# Reading a nanobody interface on a helical face of KIF21A

The surface covered by this nanobody (VHH) was built from helices, with a hydrophobic strip bordered by polar and charged side chains. It belonged to kinesin-like protein KIF21A isoform X1 from Lucilia sericata, of which the sequence may represent one domain.

Target: MELMKQHYEDKLMLLSSKILNTQKERDDVLASIGSNAENQKDDKINKVRDQYERKIGTMRNEMKKLQQAQREHARQQLEMISQETKLRNLRSQLNELKVIKQEEQKPRKPFLSLQTITSFILC

Starting binder: EVQLVESGGGLVQAGGSLRLSCAASGSISGVNIVGWYRQAPGKQRVVVASIFGSGNTKYSNSVKGRFTISRDNAKNTVYLQMNSLKPEDTAVYYCWLIDGDAEAYWGQGTQVTVSS

Computed backbone of the complex, before any changes:
Amino acid sequence: MELMKQHYEDKLMLLSSKILNTQKERDDVLASIGSNAENQKDDKINKVRDQYERKIGTMRNEMKKLQQAQREHARQQLEMISQETKLRNLRSQLNELKVIKQEEQKPRKPFLSLQTITSFILC
Amino acid sequence: EVQLVESGGGLVQAGGSLRLSCAASGSISGVNIVGWYRQAPGKQRVVVASIFGSGNTKYSNSVKGRFTISRDNAKNTVYLQMNSLKPEDTAVYYCWLIDGDAEAYWGQGTQVTVSS
């Protein structure tokens, strides 16, 4: 029923965990470098930050693509439900017309009240 | 930018219950995923519960049937109801969210200690 929605949500959870872990690792490593010496924070801190930011950036792009795919899937599901509802309504209308046509083809009884015919049409 | 503040942690005996709360500084009605992770001493973080924009939830196998995540968008708050607590559940619990730009935020954490 919602197997594809479940796949997207599973992937979202796993990727969210990776992003959270990577950001925490970045913060821990940078705090360790900064606490050692202020004169060492130039090139080393910038290189480490850039490495983590590139890794996080790749995962953020994957997350954005996954979120976009999930939204498009949800839109397609709503459109499918709308079309199925329309088909059900058309089938109901066809069945109603078949009943009316069958009533017209039956041998006529001596008296049919106008109210009886009207009730069939209005139902 | 979103700030998250956890509360409700504490010391509880095994088999007991706690309810954690996570207050957000901004609206959470538009975020795609919100959840809780925990970190026990000397271990890696583990995501324990998530709730999606759809209302669907996911749980780790270690907490299924015992923990329930919920959200109240009007109060910008996420909850974690923890029942049948075990000593293995002892950890710092953090709430987290991923916004529409795929930025991750987490709070300072709240300590949960389950005594045997």

All structures and binding outcomes here were computed, not measured. Numbering runs sequentially along each chain, without an antibody scheme.

At the start, the binder's CDR2 met target E9 and D10, while its CDRs and framework shared the strip of L12, M13 and L20. CDR3 and CDR1 also reached a second stretch of the target, from R60 to Q67. Each mutant was made from the best design so far, the current lead, and compared with it.

## 1. F52->S and Y105->D

Predicted binding after F52->S and Y105->D was worse than that of the starting design. In CDR2, F52 had rested against target E9 and L12, while Y105 in CDR3 only grazed target L20. The mutant could not be placed reliably. Losing an aromatic ring over the strip may have hurt, but so may the added charge.

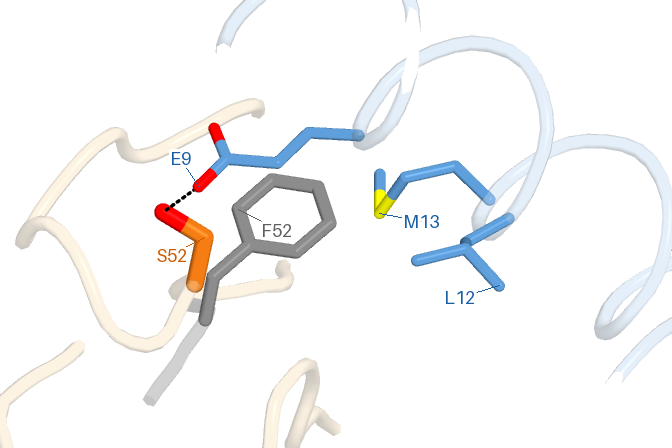
F52->S beside target E9, L12 and M13, with the old side chain gray, the new one orange and target residues blue. The close-ups each come from a single predicted structure, whose polar contacts are dashed; only those that persist from model to model count as bonds in the text.

## 2. G100->D and D101->N

G100->D with D101->N, both in CDR3, strengthened modelled binding. Position 100 brushed target Q67 before and after, and position 101 went from brushing target R60 and K64 to K64 alone. Binder N32 gained a hydrogen bond to Q67, but such light contacts explained little. This mutant became the current lead.

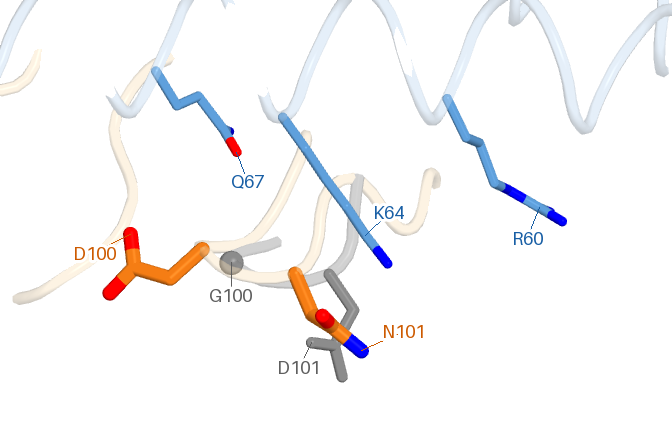
G100->D and D101->N near target R60, K64 and Q67.

## 3. N32->Y, D100->G and E103->Y

For N32->Y, D100->G and E103->Y, the prediction was a gain of affinity. In CDR1, Y32 replaced a hydrogen bond to target Q67 with packing against M63 and Q67. In CDR3, Y103 still lay against target R60, with a hydrogen bond in place of the salt bridge, and the restored G100 made no lasting contact.

Binder A104 also settled onto target I19 and L20. Broader nonpolar packing plausibly helped, though no single change could be credited. All three were carried forward, along with N101.

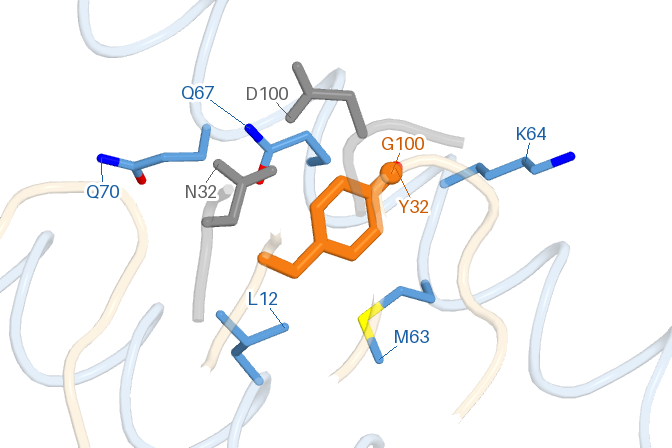
N32->Y and D100->G near target L12, M63, K64, Q67 and Q70.

## 4. Y32->L, N56->R and I98->T

Computed binding was essentially unaltered by Y32->L, N56->R and I98->T. L32 kept target M63 and Q67 and added L12. In CDR2, R56 turned a hydrogen bond with target E9 into a salt bridge, while T98 in CDR3 stayed against target S16. Exposed salt bridges compete with water, which may be why this one brought no evident benefit. The current lead was kept.

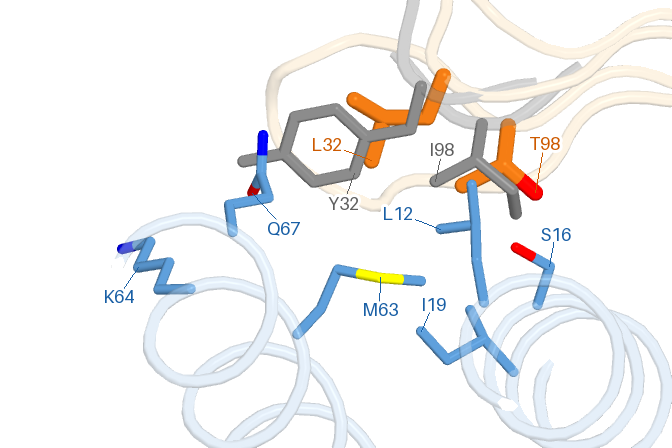
Y32->L and I98->T among target L12, S16, I19, M63, K64 and Q67.

## 5. Y32->L and N101->D

With Y32->L and N101->D, the predicted verdict was no real change, and neither was adopted. L32 again reached target L12, M63 and Q67. Position 101 hydrogen-bonded to target R60 through its backbone, which asparagine and aspartate could do equally well.

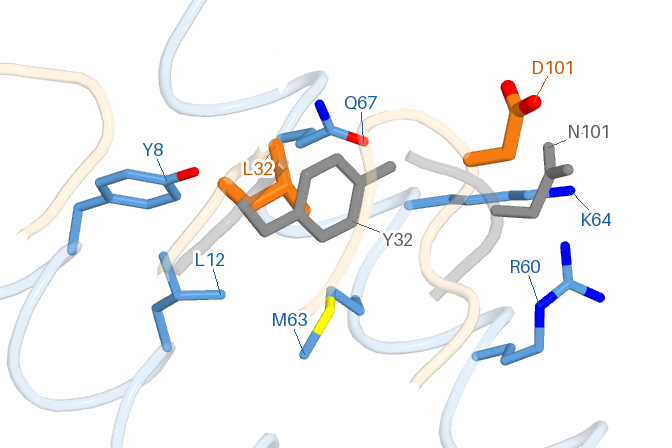
Y32->L and N101->D with target Y8, L12, R60, M63, K64 and Q67.

## 6. K58->F, I98->L and Y103->P

After K58->F, I98->L and Y103->P, predicted binding was far worse than the current lead's, with no dependable pose. Phenylalanine could not replace the salt bridge from K58 in CDR2 to target D10. Proline removed the ring that had met target R60 and may have distorted CDR3, while leucine reshaped the side chain at target S16. The blame could not be divided.

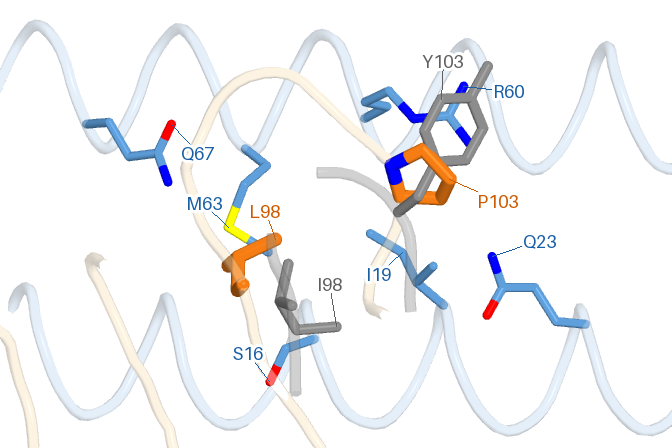
I98->L and Y103->P near target S16, I19, Q23, R60, M63 and Q67.

## 7. K58->N, I98->L and Y103->F

K58->N, I98->L and Y103->F greatly weakened modelled binding. N58 touched target M13 but lost the salt bridge to D10, and F103 lay on target R60 without the hydrogen bond. L98 spread from target S16 to I19 and M63, so wider contact was no guarantee of improvement. This and the previous mutant shared both L98 and the loss of K58, leaving either suspect.

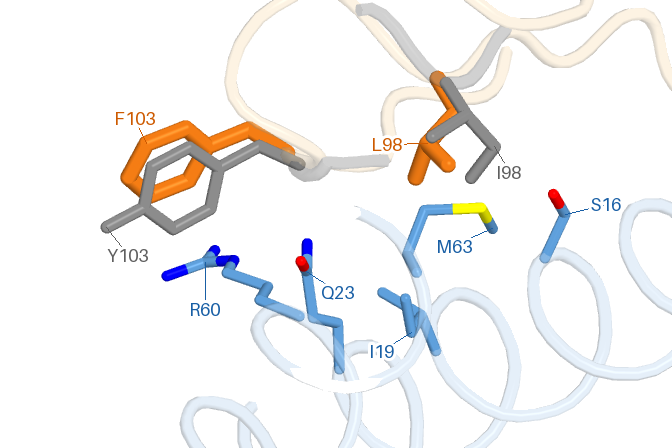
I98->L and Y103->F near target S16, I19, Q23, R60 and M63.

## 8. I98->T

For I98->T alone, the prediction was about the same affinity. The smaller threonine only skimmed target S16 and M63, while binder Y32 gained a hydrogen bond to target Q67. Close packing at 98 thus seemed dispensable, although both tolerated residues were beta-branched. The current lead retained isoleucine.

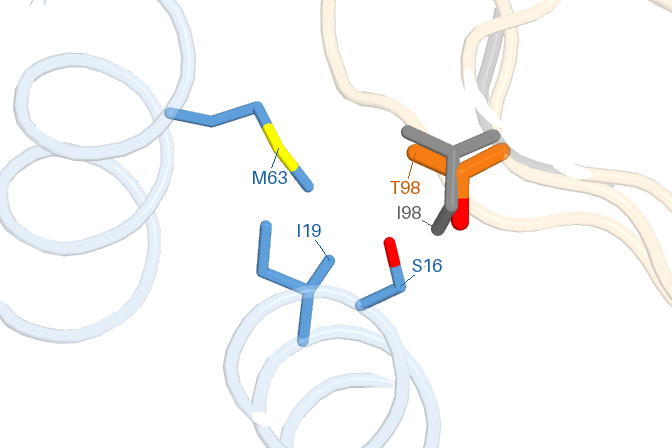
I98->T beside target S16, I19 and M63.

## 9. S50->I, K58->R and W96->F

Weaker binding was computed for S50->I, K58->R and W96->F. In CDR2, I50 pressed more fully on target M13, and R58 preserved the salt bridge to D10. In CDR3, W96 had spanned target M13, S16 and L20, whereas F96 reached only L20. Binder I33 and F52 also lost M13. The smaller ring or crowding by I50 could have disturbed the strip.

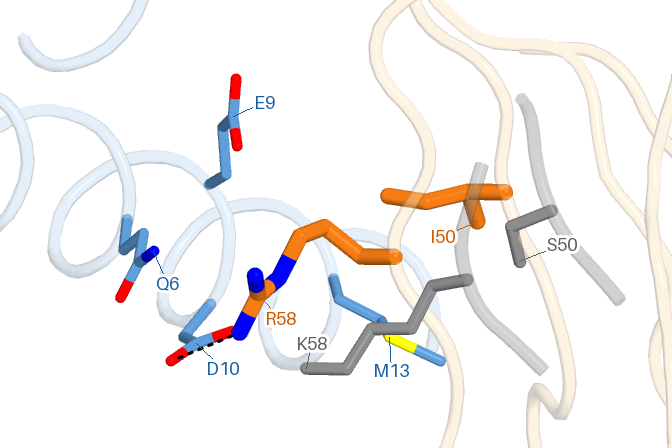
S50->I and K58->R near target Q6, E9, D10 and M13.

## 10. A104->T

With A104->T, the predicted verdict was severe impairment. This CDR3 alanine had nestled against target I19 and L20, its backbone hydrogen-bonded to Q23. Threonine kept only L20, and binder N101 lost its backbone bond to target R60. The site apparently had little room for a branched, polar side chain.

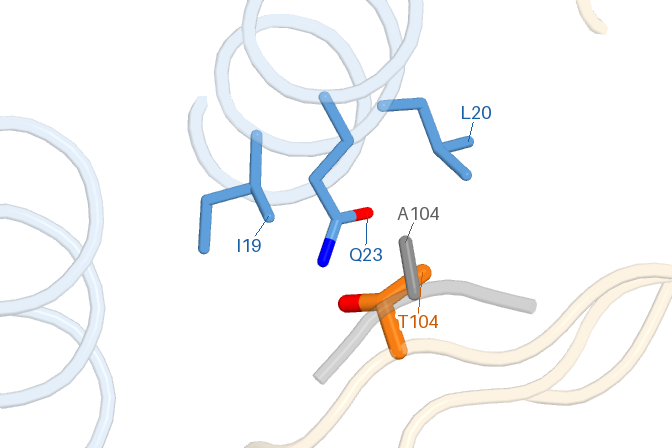
A104->T beside target I19, L20 and Q23.

## 11. F52->G and N101->T

Predicted binding after F52->G and N101->T fell far below the current lead's, and the pose was unresolved. Glycine removed the ring covering target E9, L12 and M13. Since N101 had bound target R60 through its backbone, the missing ring was the likelier cause, though it was not tested alone.

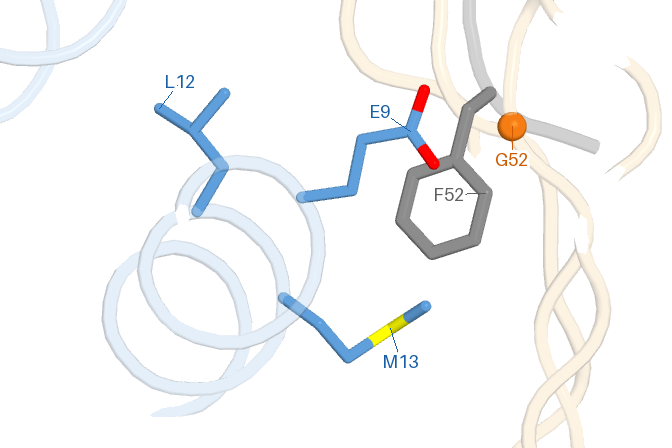
F52->G beside target E9, L12 and M13.

## 12. F52->A, N101->D and Y103->F

F52->A, N101->D and Y103->F sharply weakened modelled binding, again without a trustworthy pose. A methyl group could hardly cover target E9, L12 and M13 as the ring had. The other changes lay by target R60: D101 had been tolerated in mutant 5, but F103 lacked tyrosine's hydroxyl and may have contributed.

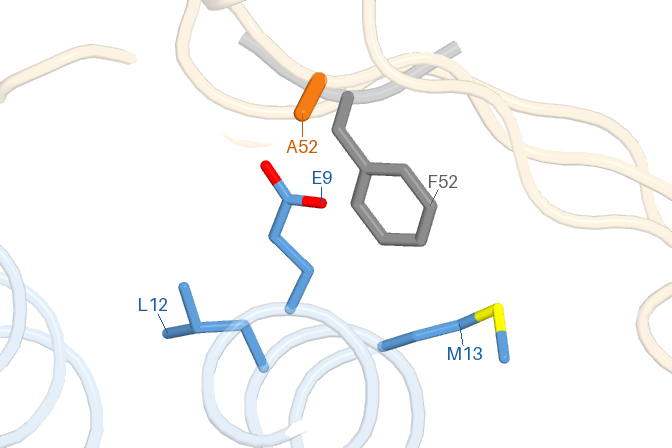
F52->A next to target E9, L12 and M13.

## 13. Y32->G

For Y32->G, the prediction was a large loss of affinity. Glycine gave up the packing on target M63 and Q67, and new CDR3 contacts did not compensate. Binder Y37 and F52 also lost target L20 and M13, respectively, suggesting that a side chain at 32 helped seat the whole binder.

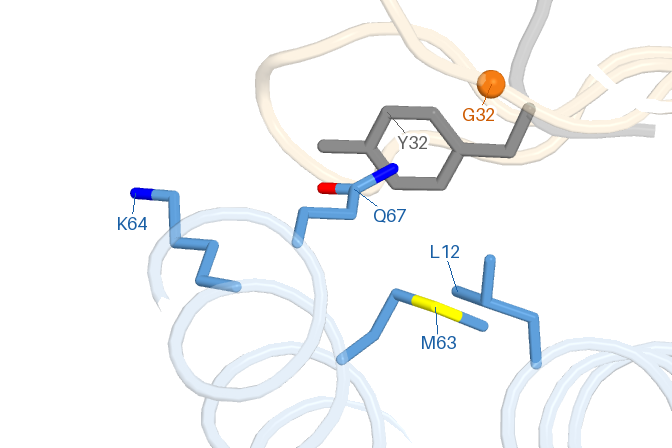
Y32->G near target L12, M63, K64 and Q67.

## 14. Y32->K

Computed binding was roughly unaltered by Y32->K, which was not kept. Lysine lost target M63 and only brushed L12 and Q67, while binder I33 gained L12 and S16. These contacts did not fully explain the tolerance. Taken with leucine and glycine, the result suggested that 32 needed some bulk but no ring.

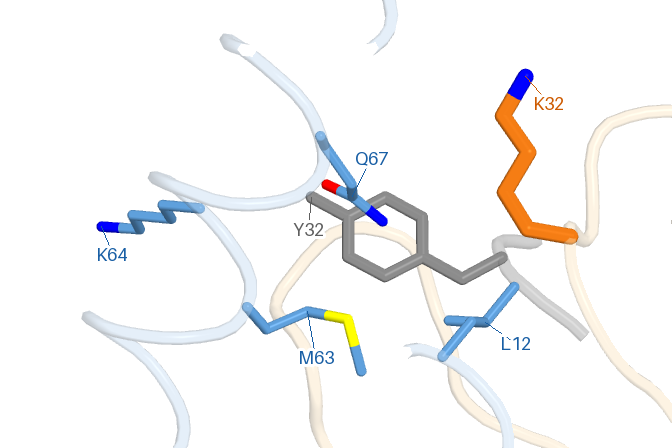
Y32->K near target L12, M63, K64 and Q67.

## 15. Y32->L and A102->G

With Y32->L and A102->G, the predicted verdict was impairment. L32 made the same contacts as in mutants 4 and 5, which had held level. In CDR3, A102 had rested on target R60 and M63, whereas glycine merely grazed I19, Q23 and R60. The lost methyl group, or a looser loop, was the more probable cause.

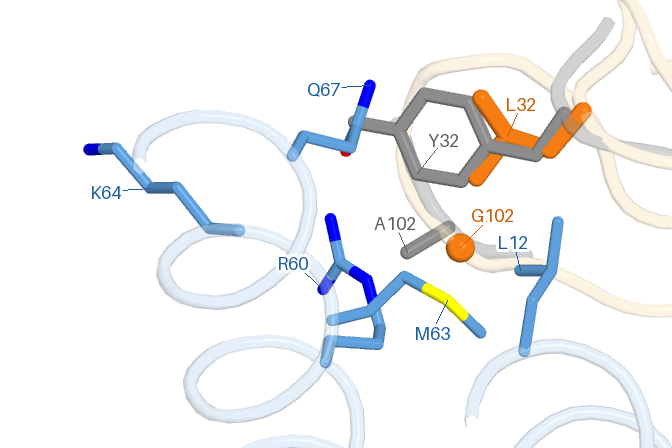
Y32->L and A102->G with target L12, R60, M63, K64 and Q67.

## 16. I33->A, F52->Y and A102->R

After I33->A, F52->Y and A102->R, predicted binding was far worse than the current lead's, with no credible pose. Alanine shortened the CDR1 side chain on target M13, tyrosine added a hydroxyl near the strip, and arginine brought bulk and positive charge toward target R60 and K64. Any of these might have been responsible.

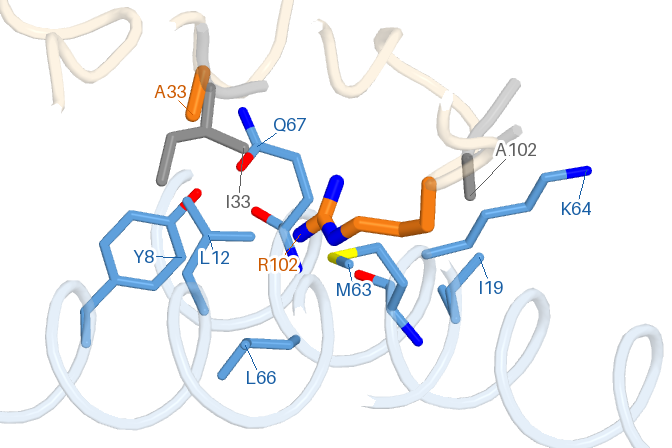
I33->A and A102->R laid onto the earlier design's pose, with target Y8, L12, I19, M63, K64, L66 and Q67.

## 17. A102->V

A102->V strengthened modelled binding. Valine kept target R60 and M63, added K64, and hydrogen-bonded to R60 through its backbone. Binder N101 and Y103 lost their hydrogen bonds to R60, while Y32 gained one to target Q67. A compact hydrophobic group probably suited the methionine and the nonpolar stems of the two basic residues. This mutant became the current lead.

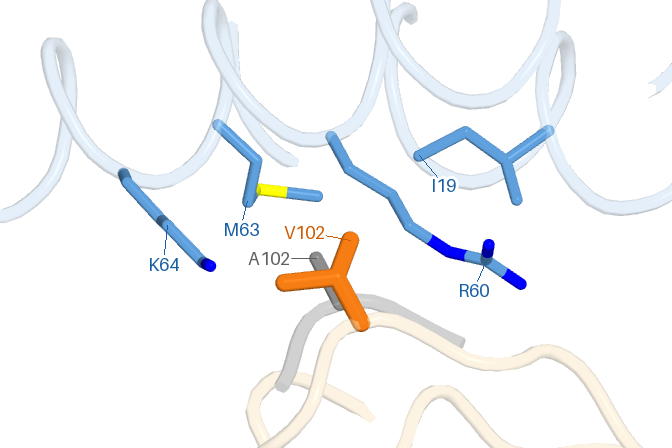
A102->V among target I19, R60, M63 and K64.

## What this target wants from a binder

Mutant 17 was the best design overall, carrying N32->Y, D101->N, A102->V and E103->Y. It was predicted to bind far better than the start, with moderate confidence in its interface.

Final binder: EVQLVESGGGLVQAGGSLRLSCAASGSISGVYIVGWYRQAPGKQRVVVASIFGSGNTKYSNSVKGRFTISRDNAKNTVYLQMNSLKPEDTAVYYCWLIDGNVYAYWGQGTQVTVSS

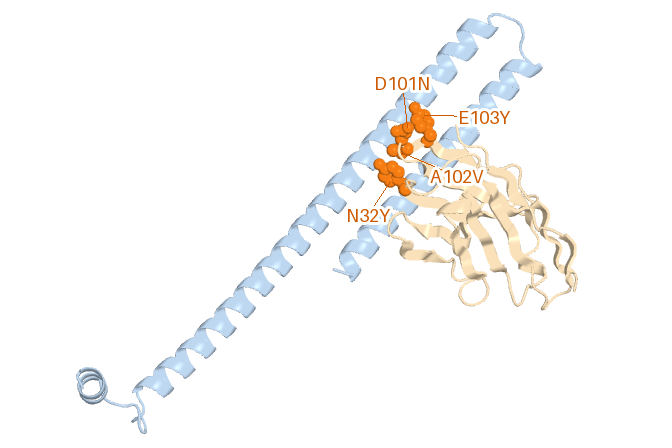
The final complex, with the target pale blue, the binder pale orange and side chains differing from the start as orange spheres.

The predictions favored nonpolar cover over the target's strip, with binder F52 on L12 and M13, W96 on S16 and L20, and a small A104 against I19 and L20. Framework Y37, V47 and W106 completed that cover but were never varied. Around target R60, M63 and Q67, the favored residues were a sizeable side chain at binder 32, valine at 102 and tyrosine at 103. At the acidic edge, binder K58 paired with target D10, and S54 and N56 hydrogen-bonded to E9.

The clearest things to avoid, each shown by a single change, were glycine at 32 and threonine at 104. The predictions also disfavored shrinking 52, 96 or 102, removing the charge at 58, and placing leucine at 98 or arginine at 102, although those changes were only seen in combination with others.